# Antibody Fv variants against an Alteromonas carrier domain

The target was a carrier domain-containing protein from Alteromonas, and the sequence used may represent just one domain of it.

Target sequence: MSLNVLELLKSTIGQVKGEDFSDTPTSSPLDLDSINRITLIAEMENVFNINISDMDIEPETFESIDSLSSFVKGVIK

The binder was an antibody Fv of 226 residues. Numbering runs sequentially along each chain and follows no antibody scheme. Residues labelled VH or VL belong to the binder, and all others to the target.

Starting design: VH: QVQLKESGPGILQPSQTLSLTCSFSGFSLETDVWLVSWIRQPSGKGLEWLAHIYSDDIKAYNPSLKSRLKISKDTSNNQVFLKITSVDTADTATYYCVQEDEDYWGQGTSVTVSS VL: DIVLTQSPGSLAVSLGQRATISCRASESGSEILSKFMHWYQQKPGQPPKLLIYRVSNLDSGIPDRFSGSGSRTDFTLTINPVEADDVATYYCQQQQVLSMTFGAGTKLEIK

This is the structural model for those sequences.
């Protein structure tokens, strides 16, 4: 049972939206509102131990689990 | 059936570089998502995580050993590698590779750094 | 950096009794990350085997006399009732994306 960026991100999005994303296709639209996005940014900083709140993050980043995963992997690397 | 097999030199001298190979069968490292770790255990002692590598090449190292460790992969040959430089007797242990997604462990390879 | 402190270091329990093993993390970091605590069993001469993943989930084939609980920094493995086959060393593990930590282990013996 491994923890990777994708699994941790599903858990984080699930906490923010109050839903279970374990079986959600990673390309599916997330439909995050602006409050969700602000909350998600804060939770991602805490969970991944990264600093992204000062970044100018493109809206497309929040479209799916895939786009968020690619973004986080780019910051970690 | 998934199997992991560690291979290494068995016995080294102090100051040499320990090179370890983990070879997979029944599982392809060319898949999109996996995590492989190296963990060691000195005889009669506890487990110590050394390093791990993700399929997308994100790498992490035990901070107390980081300057001496290098993890890498060769997915086309179904192998993951660990190098430990400047070994001493404290590096004597059984070394395991682990496929973390399904909790597959190799049987371990014994490494002795003789004085 | 998270340090896991297991207690006791060893214990001896009579057959049929309850064994309780504690694992304490030096910090919680995040509620989500605290859920990535696992328990392993290692018998002499064998590699470790996963018992419980994500605090309380039994791995496939593990008998239900093993159970896990806890949250934040305090986690417990319970074996009830203890059987002879349970003689082993037990390790807690905390997993993060860029790190992994084991407790020092707890040796279980039958008295």
């Amino acid at each position: 049972m491994s923890l990777n960026v994708l699994e941790l991100l599903k858990s984080t999005i699930g906490q923010v939206k109050g839903e279970d994303f374990s079986d959600t296709p990673t390309s599916s639209p997330l439909d995050l509102d602006s409050i969700n996005r602000i909350t998600l940014i804060a939770e991602m900083e805490n969970v991944f131990n990264i600093n992204i709140s000062d970044m100018d993050i493109e809206p497309e980043t929040f479209e799916s689990i895939d786009s968020l995963s690619s973004f986080v992997k780019g910051v970690i690397k | 059936q998934v199997q992991l097999k560690e291979s290494g030199p068995g016995i080294l001298q102090p100051s040499q570089t320990l090179s370890l190979t983990c070879s997979f069968s029944g599982f392809s490292l060319e898949t999109d998502v996996w995590l492989v770790s190296w963990i060691r255990q000195p005889s009669g002692k506890g487990l110590e995580w050394l390093a791990h590598i993700y399929s997308d090449d994100i790498k992490a190292y035990n901070p107390s050993l980081k300057s001496r460790l290098k993890i890498s992969k060769d997915t086309s040959n179904n192998q993951v590698f660990l190098k430990i430089t400047s070994v001493d007797t404290a590096d004597t242990a059984t070394y395991y590779c682990v496929q973390e997604d399904e909790d597959y462990w190799g049987q371990g390879t014994s490494v002795t750094v003789s004085s | 950096d998270i340090v896991l402190t297991q207690s006791p270091g060893s214990l001896a329990v009579s057959l049929g009794q309850r064994a309780t093993i504690s694992c304490r993390a030096s910090e919680s970091g995040s509620e989500i990350l605290s859920k990535f605590m696992h328990w392993y069993q290692q018998k002499p001469g064998q590699p470790p085997k996963l018992l419980i993943y994500r605090v309380s989930n039994l791995d496939s084939g593990i008998p239900d006399r093993f159970s896990g609980s806890g949250s934040r920094t305090d986690f417990t493995l319970t074996i009830n009732p203890v059987e002879a086959d349970d003689v082993a060393t037990y390790y807690c593990q905390q997993q993060q994306v860029l790190s992994m930590t084991f407790g020092a282990g707890t040796k279980l013996e039958i008295k």

The site combined the target's N-terminal loop, M1 to N4, with neighbouring helical surfaces. These offered hydrophobic side chains at V5, L8, V47, F48 and I76, and polar ones such as S11, T12 and Q15. K73 and K77 added positive charge at the C-terminal end.

All structures and binding changes described here came from computation, and none was measured in the lab. Each variant was built on the running best and compared with it.

## VL Y53P

VL Y53, a framework residue just ahead of CDR-L2, packed against M1. It seemed that proline here, when placed in the running best, was favorable to predicted binding.

VL P53 still touched M1, and the adjacent VL R54 now packed against it too. The compact, nonpolar proline ring may have left the flexible methionine more room to settle between the two. The variant became the running best.

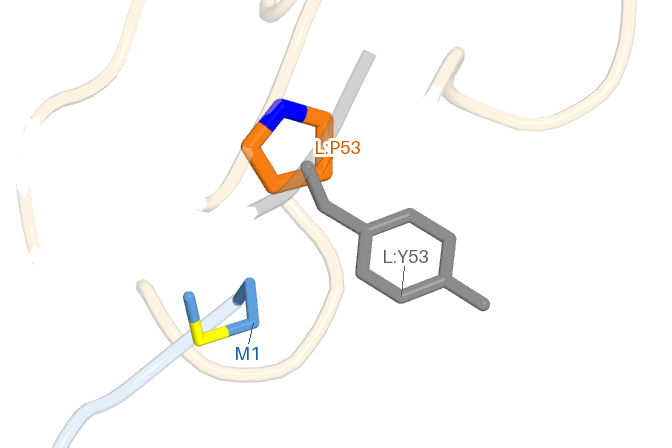
VL Y53P beside target M1, with the old side chain in gray, the new one in orange and the target in blue. In every panel, a dashed line is a polar contact in that particular model; the description keeps to bonds found in a majority of the models.

## VH D101I + VL Q96H

VH D101 in CDR-H3 hydrogen-bonded to S2, while VL Q96 in CDR-L3 only grazed L3. The effect of the pair on computed binding, judged against the running best, was a large reduction.

No reliable complex emerged, so there were no new contacts to read. Isoleucine has no side-chain hydrogen-bonding group and probably suited the polar N-terminus poorly, but the histidine could also have been responsible. Neither edit was kept.

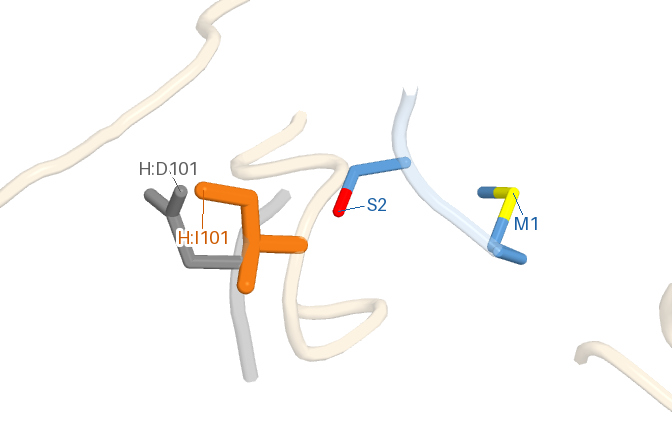
VH D101I with target residues M1 and S2.

## VL Q95P

VL Q95 in CDR-L3 lay against L3. Relative to the running best, predicted binding deteriorated with proline in its place.

The variant could not be placed on the target with confidence. Proline removes a backbone NH and restricts the chain, so it may have distorted the base of a loop that supplied several contacts. The edit was dropped.

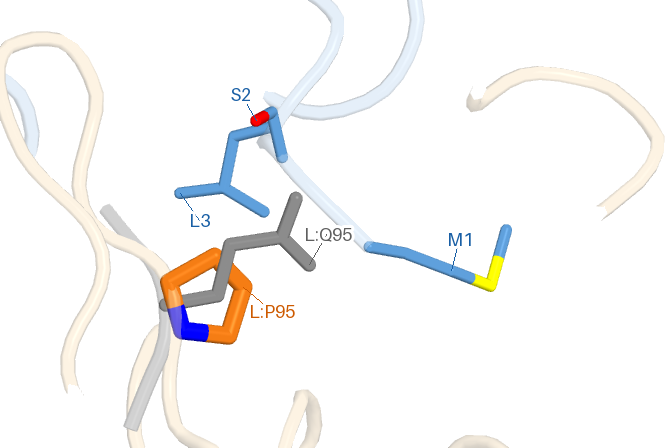
VL Q95P near target residues M1, S2 and L3.

## VH D101N + VL L33T

VH D101 made its hydrogen bond to S2, and VL L33 in CDR-L1 packed against V47. Together, the edits appeared unfavorable to modelled binding when placed in the running best.

The binding geometry was again uncertain. Asparagine keeps the shape of aspartate but loses a charge that may have complemented the target's free amino terminus. Threonine offers V47 less hydrophobic surface than leucine does. Either change could have mattered, and both were discarded.

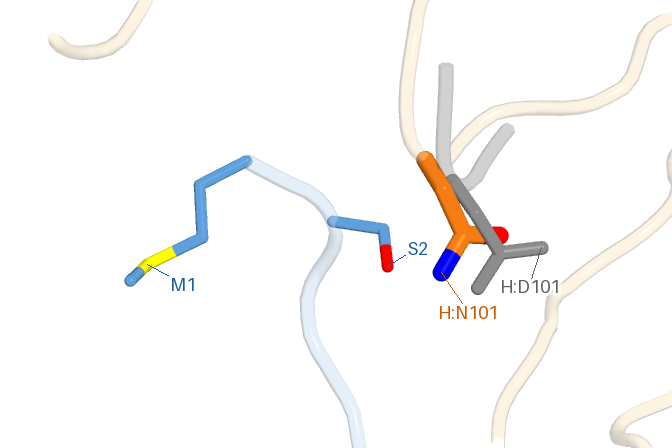
VH D101N with target residues M1 and S2.

## VL S30A

VL S30 in CDR-L1 sat at the rim of the interface, just brushing E43, N46 and V47. The effect of alanine on predicted binding, judged against the running best, was a reduction.

No dependable pose was obtained, and such faint contacts did not explain the loss. The edit removed only a hydroxyl, which may have helped to shape the loop or suited its polar surroundings. Serine stayed.

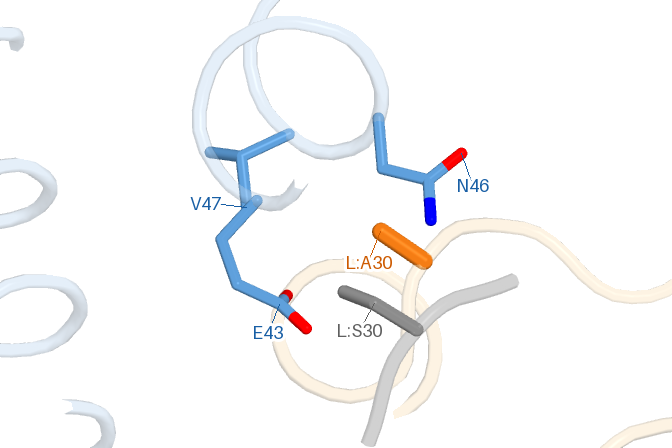
VL S30A near target residues E43, N46 and V47.

## VL F36Y + VL V97L

VL F36 in CDR-L1 packed against L3 and L8. In the running best, VL V97 in CDR-L3 touched N4, V5 and F48. With both replaced, computed binding improved greatly.

VL L97 kept the three contacts of valine and added L3 and L8, while VL Y36 touched only L3. Elsewhere, VH L35 came away from S2, and VH E100 lost its backbone hydrogen bonds to M1 and S2.

Leucine reaches one carbon further than valine and plausibly filled the hydrophobic patch more completely. The tyrosine was never tested separately, however, so the gain belonged to the pair. Both edits were carried forward.

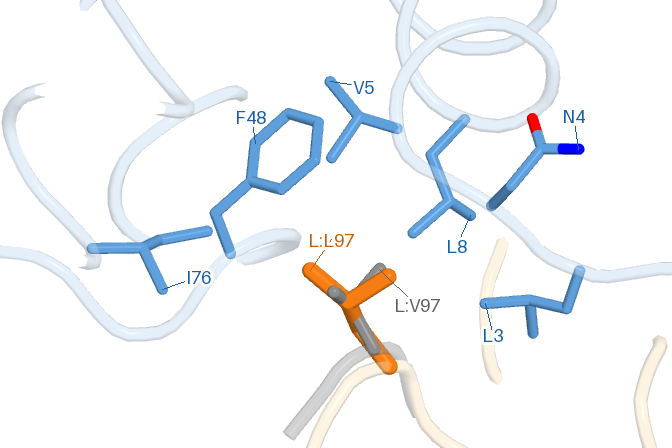
VL V97L among target residues L3, N4, V5, L8, F48 and I76.

## VL L97F

VL L97 now packed against L3, N4, V5, L8 and F48. It seemed that phenylalanine, when placed in the running best, was unfavorable to predicted binding.

The ring gave up L3 and reached I76, keeping the other partners. New contacts also appeared between VH V33 and N4, VH Y54 and L3, and VH I58 and I76. Extra contacts thus did not guarantee a better result, and a flat, rigid ring may simply have fitted the patch less well than a branched aliphatic chain. Leucine was retained.

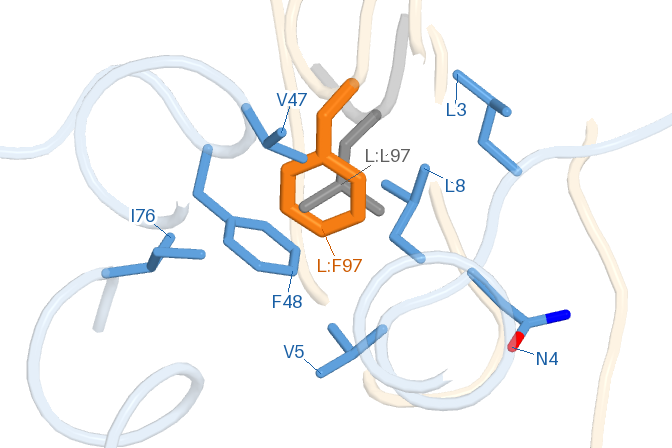
VL L97F among target residues including L3, L8, F48 and I76.

## VH D101E + VL L98I

VH D101 hydrogen-bonded to S2 and made a backbone-to-backbone hydrogen bond with M1. VL L98 in CDR-L3 rested on I76. Judged against the running best, these two conservative edits reduced modelled binding.

VH E101 packed against S2 but made neither hydrogen bond, and VL I98 only skimmed N49 and I76. Glutamate kept the charge with a longer reach, while isoleucine moved the branch point nearer the backbone. Geometry may therefore have mattered at either position. The pair was not adopted.

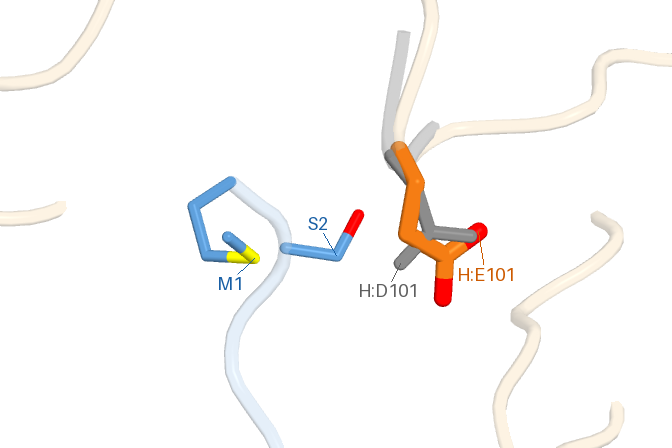
VH D101E with target residues M1 and S2.

## VL L98F

VL L98 had I76 as its packing partner. Relative to the running best, predicted binding deteriorated with phenylalanine there.

VL F98 still touched I76, but VL L97 lost L3 and L8, and VL I32 lost V47. The bulkier ring probably shifted the target enough to loosen hydrophobic packing elsewhere, without finding a new partner of its own. The edit was dropped.

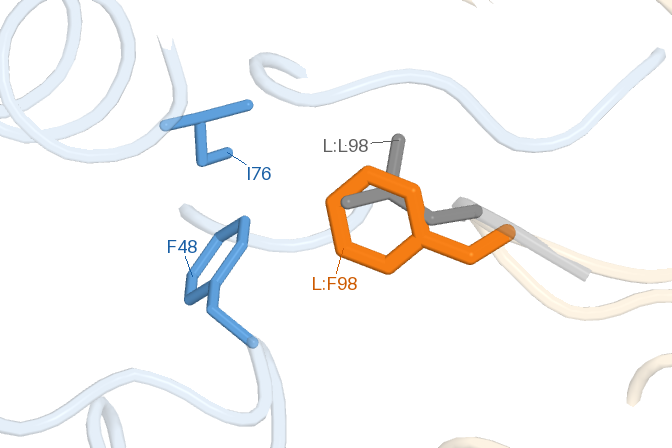
VL L98F beside target residues F48 and I76.

## VL Q95L + VL L97Y

VL Q95 packed against L3, and VL L97 spanned L3, N4, V5, L8 and F48. In the running best, this pair appeared strongly unfavorable to computed binding.

VL L95 kept the contact with L3. VL Y97 held on to V5, L8 and F48 and reached I76, but lost L3 and N4, and VH Y54 also lost N4. The shift resembled that seen with phenylalanine, suggesting again that a ring fitted poorly, though the leucine may have shared in the loss. Neither edit was kept.

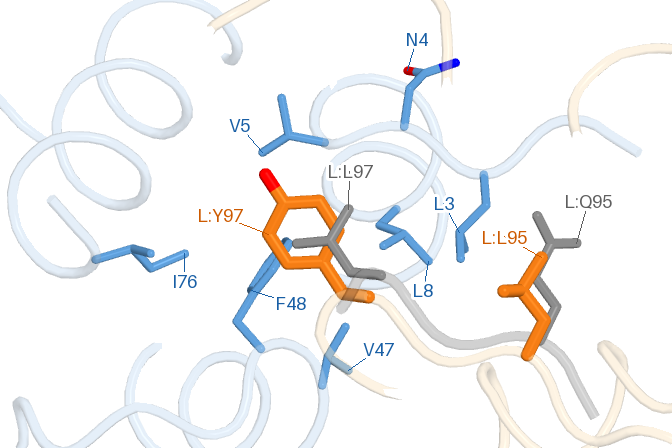
VL Q95L + VL L97Y with target residues including L3, N4, L8, F48 and I76.

## VL S30T

In this running best, VL S30 made only glancing contact with N46 and V47. The effect of threonine on predicted binding was about neutral.

VL T30 packed against both residues, while VL I32 lost V47, so the gain and loss may have cancelled. Threonine preserves the hydroxyl that alanine lacked, which was consistent with a role for that group. The running best kept its serine.

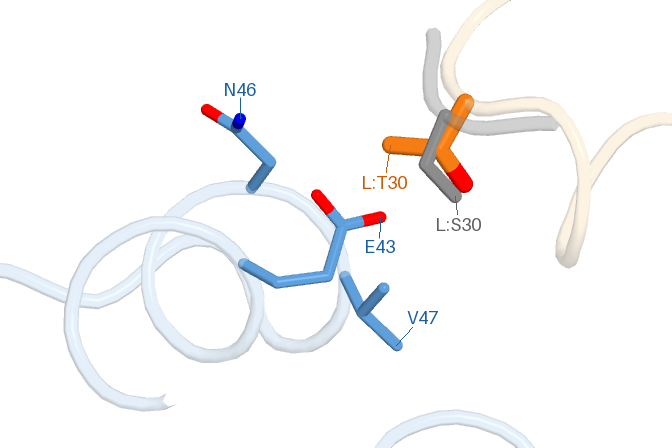
VL S30T near target residues E43, N46 and V47.

## VH Y54S + VL L97Q

VH Y54 in CDR-H2 hydrogen-bonded to the backbone of L3 and packed against N4. VL L97 covered the patch around V5, L8 and F48. Relative to the running best, modelled binding deteriorated sharply with the two edits.

The complex was too uncertain for its contacts to be trusted. Serine was probably too short to replace the tyrosine's interactions, and glutamine would have brought a polar amide to a largely nonpolar surface. Their effects could not be separated, and both were discarded.

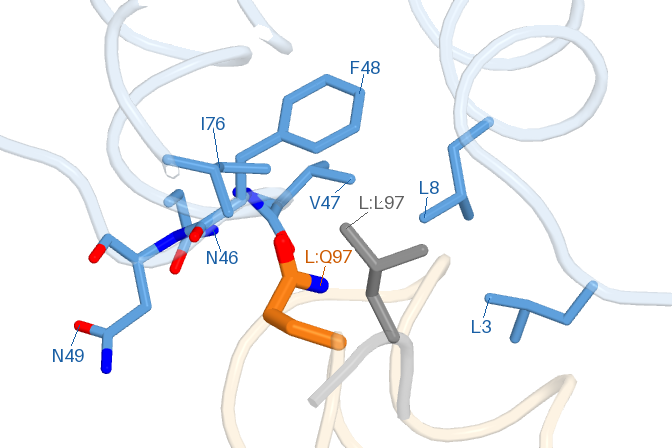
VL L97Q, with the variant laid onto the earlier design's pose, near target residues including L3, L8, V47, F48 and I76.

## VL Q95P + VL Q96E

VL Q95 lay against L3, which VL Q96 scarcely reached. It seemed that these edits, when placed in the running best, were highly unfavorable to predicted binding.

No convincing pose was found. Proline had already been detrimental by itself in an earlier background, and glutamate may have added the cost of a charge near hydrophobic L3. Both glutamines stayed.

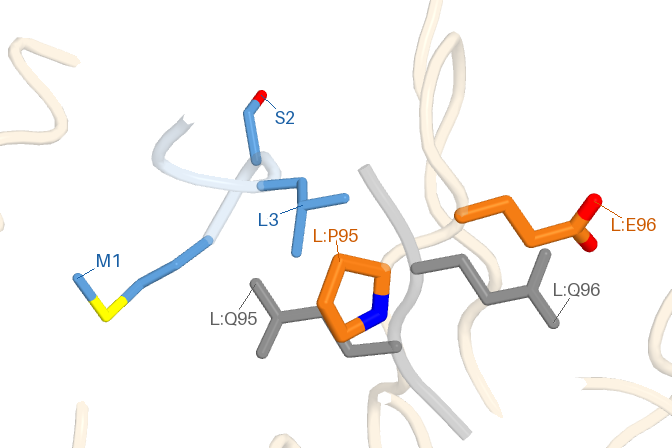
VL Q95P + VL Q96E near target residues M1, S2 and L3.

## VH D101Q + VL L97Y

VH D101 was hydrogen-bonded to M1 and S2, and VL L97 packed against L3, N4, V5, L8 and F48. The effect of the pair on computed binding, judged against the running best, was a large reduction.

VH Q101 hydrogen-bonded to E7 instead, and VL Y97 touched only F48 and N49. VH L35 regained S2, while VH E100 packed against M1 and hydrogen-bonded to its backbone. The target appeared to have shifted, and the new contacts presumably could not make up for the lost hydrophobic packing. Neither edit was carried forward.

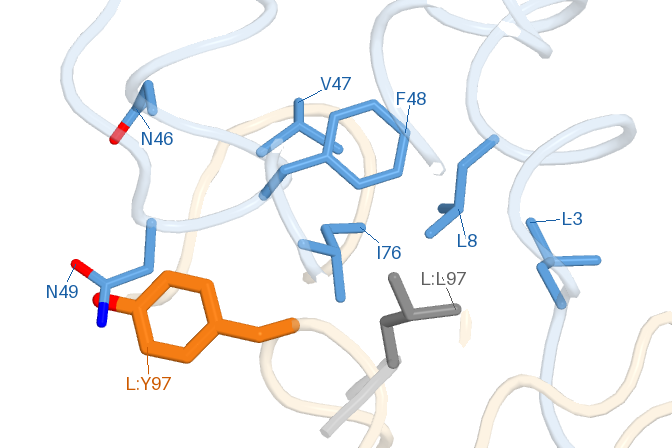
VL L97Y near target residues including L3, L8, F48 and N49.

## VH L35W

VH L35 in CDR-H1 was only just in reach of L3. Relative to the running best, predicted binding improved with tryptophan in its place.

VH W35 packed against L3 and hydrogen-bonded to the backbone of M1. VH E100 recovered its backbone hydrogen bond with M1, VL P53 again touched M1, and VL Y36 reached L8. In exchange, VH Y54 lost N4, VL Q95 lost L3, and VH D101 lost its hydrogen bond to S2.

Tryptophan combines a broad nonpolar face with an NH donor, which likely suited a leucine side chain lying next to exposed backbone. The variant became the running best.

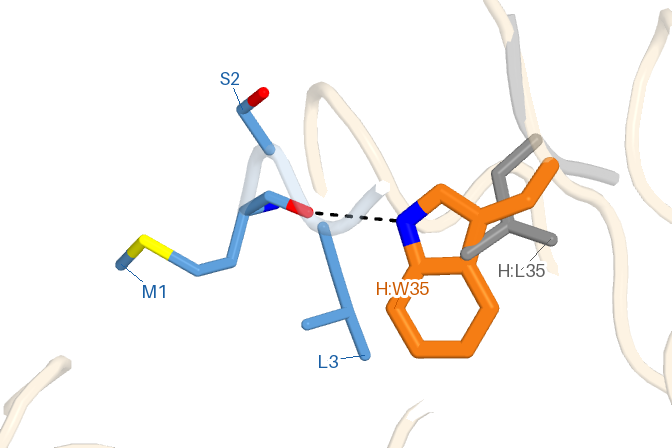
VH L35W with target residues M1, S2 and L3.

## The best design

The best design overall carried VH L35W + VL F36Y + VL Y53P + VL V97L. Its predicted binding was far better than that of the starting design, and its interface was modelled with confidence.

Final design: VH: QVQLKESGPGILQPSQTLSLTCSFSGFSLETDVWWVSWIRQPSGKGLEWLAHIYSDDIKAYNPSLKSRLKISKDTSNNQVFLKITSVDTADTATYYCVQEDEDYWGQGTSVTVSS VL: DIVLTQSPGSLAVSLGQRATISCRASESGSEILSKYMHWYQQKPGQPPKLLIPRVSNLDSGIPDRFSGSGSRTDFTLTINPVEADDVATYYCQQQQLLSMTFGAGTKLEIK

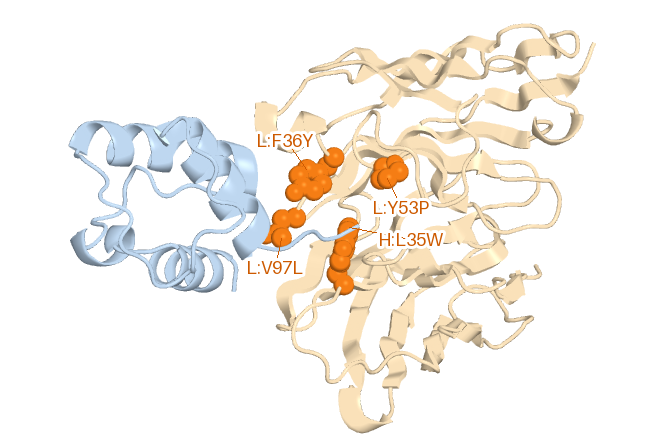
The whole final complex, with the target in pale blue, the binder in pale orange and the side chains that differ from the start as orange spheres.

## What the predictions favored

The predictions favored a binder that enclosed the target's N-terminus. VL H38, VL P53 and VL R54 packed around M1, and VL R54 also hydrogen-bonded to the backbone of S2. The backbone of M1 was held by VH W35 and by the backbones of VH E100 and VH D101. Single edits supported a compact residue at VL 53 and a large aromatic donor at VH 35. Aspartate remained the safest choice at VH 101, although every replacement came with a second edit and its bond to S2 proved dispensable.

The hydrophobic face was best served by leucine at VL 97, against N4, V5, L8 and F48, and at VL 98, against I76. VL Y36 covered L3 and L8, VL L33 met V47, and VL I32 bridged S11, T12, Q15 and V47. At the C-terminal end, VH D56 formed a salt bridge with K73 and a backbone hydrogen bond to K77, against which VH I58 packed. Those two VH positions and VL I32 were never varied. At the rim, a small hydroxyl-bearing residue suited VL 30.

The predictions argued against aromatic rings at VL 97 or VL 98, proline at VL 95 and alanine at VL 30. On the weaker evidence of paired edits, they also discouraged polar residues at VL 33 or VL 97, a short side chain at VH 54, and histidine or glutamate at VL 96.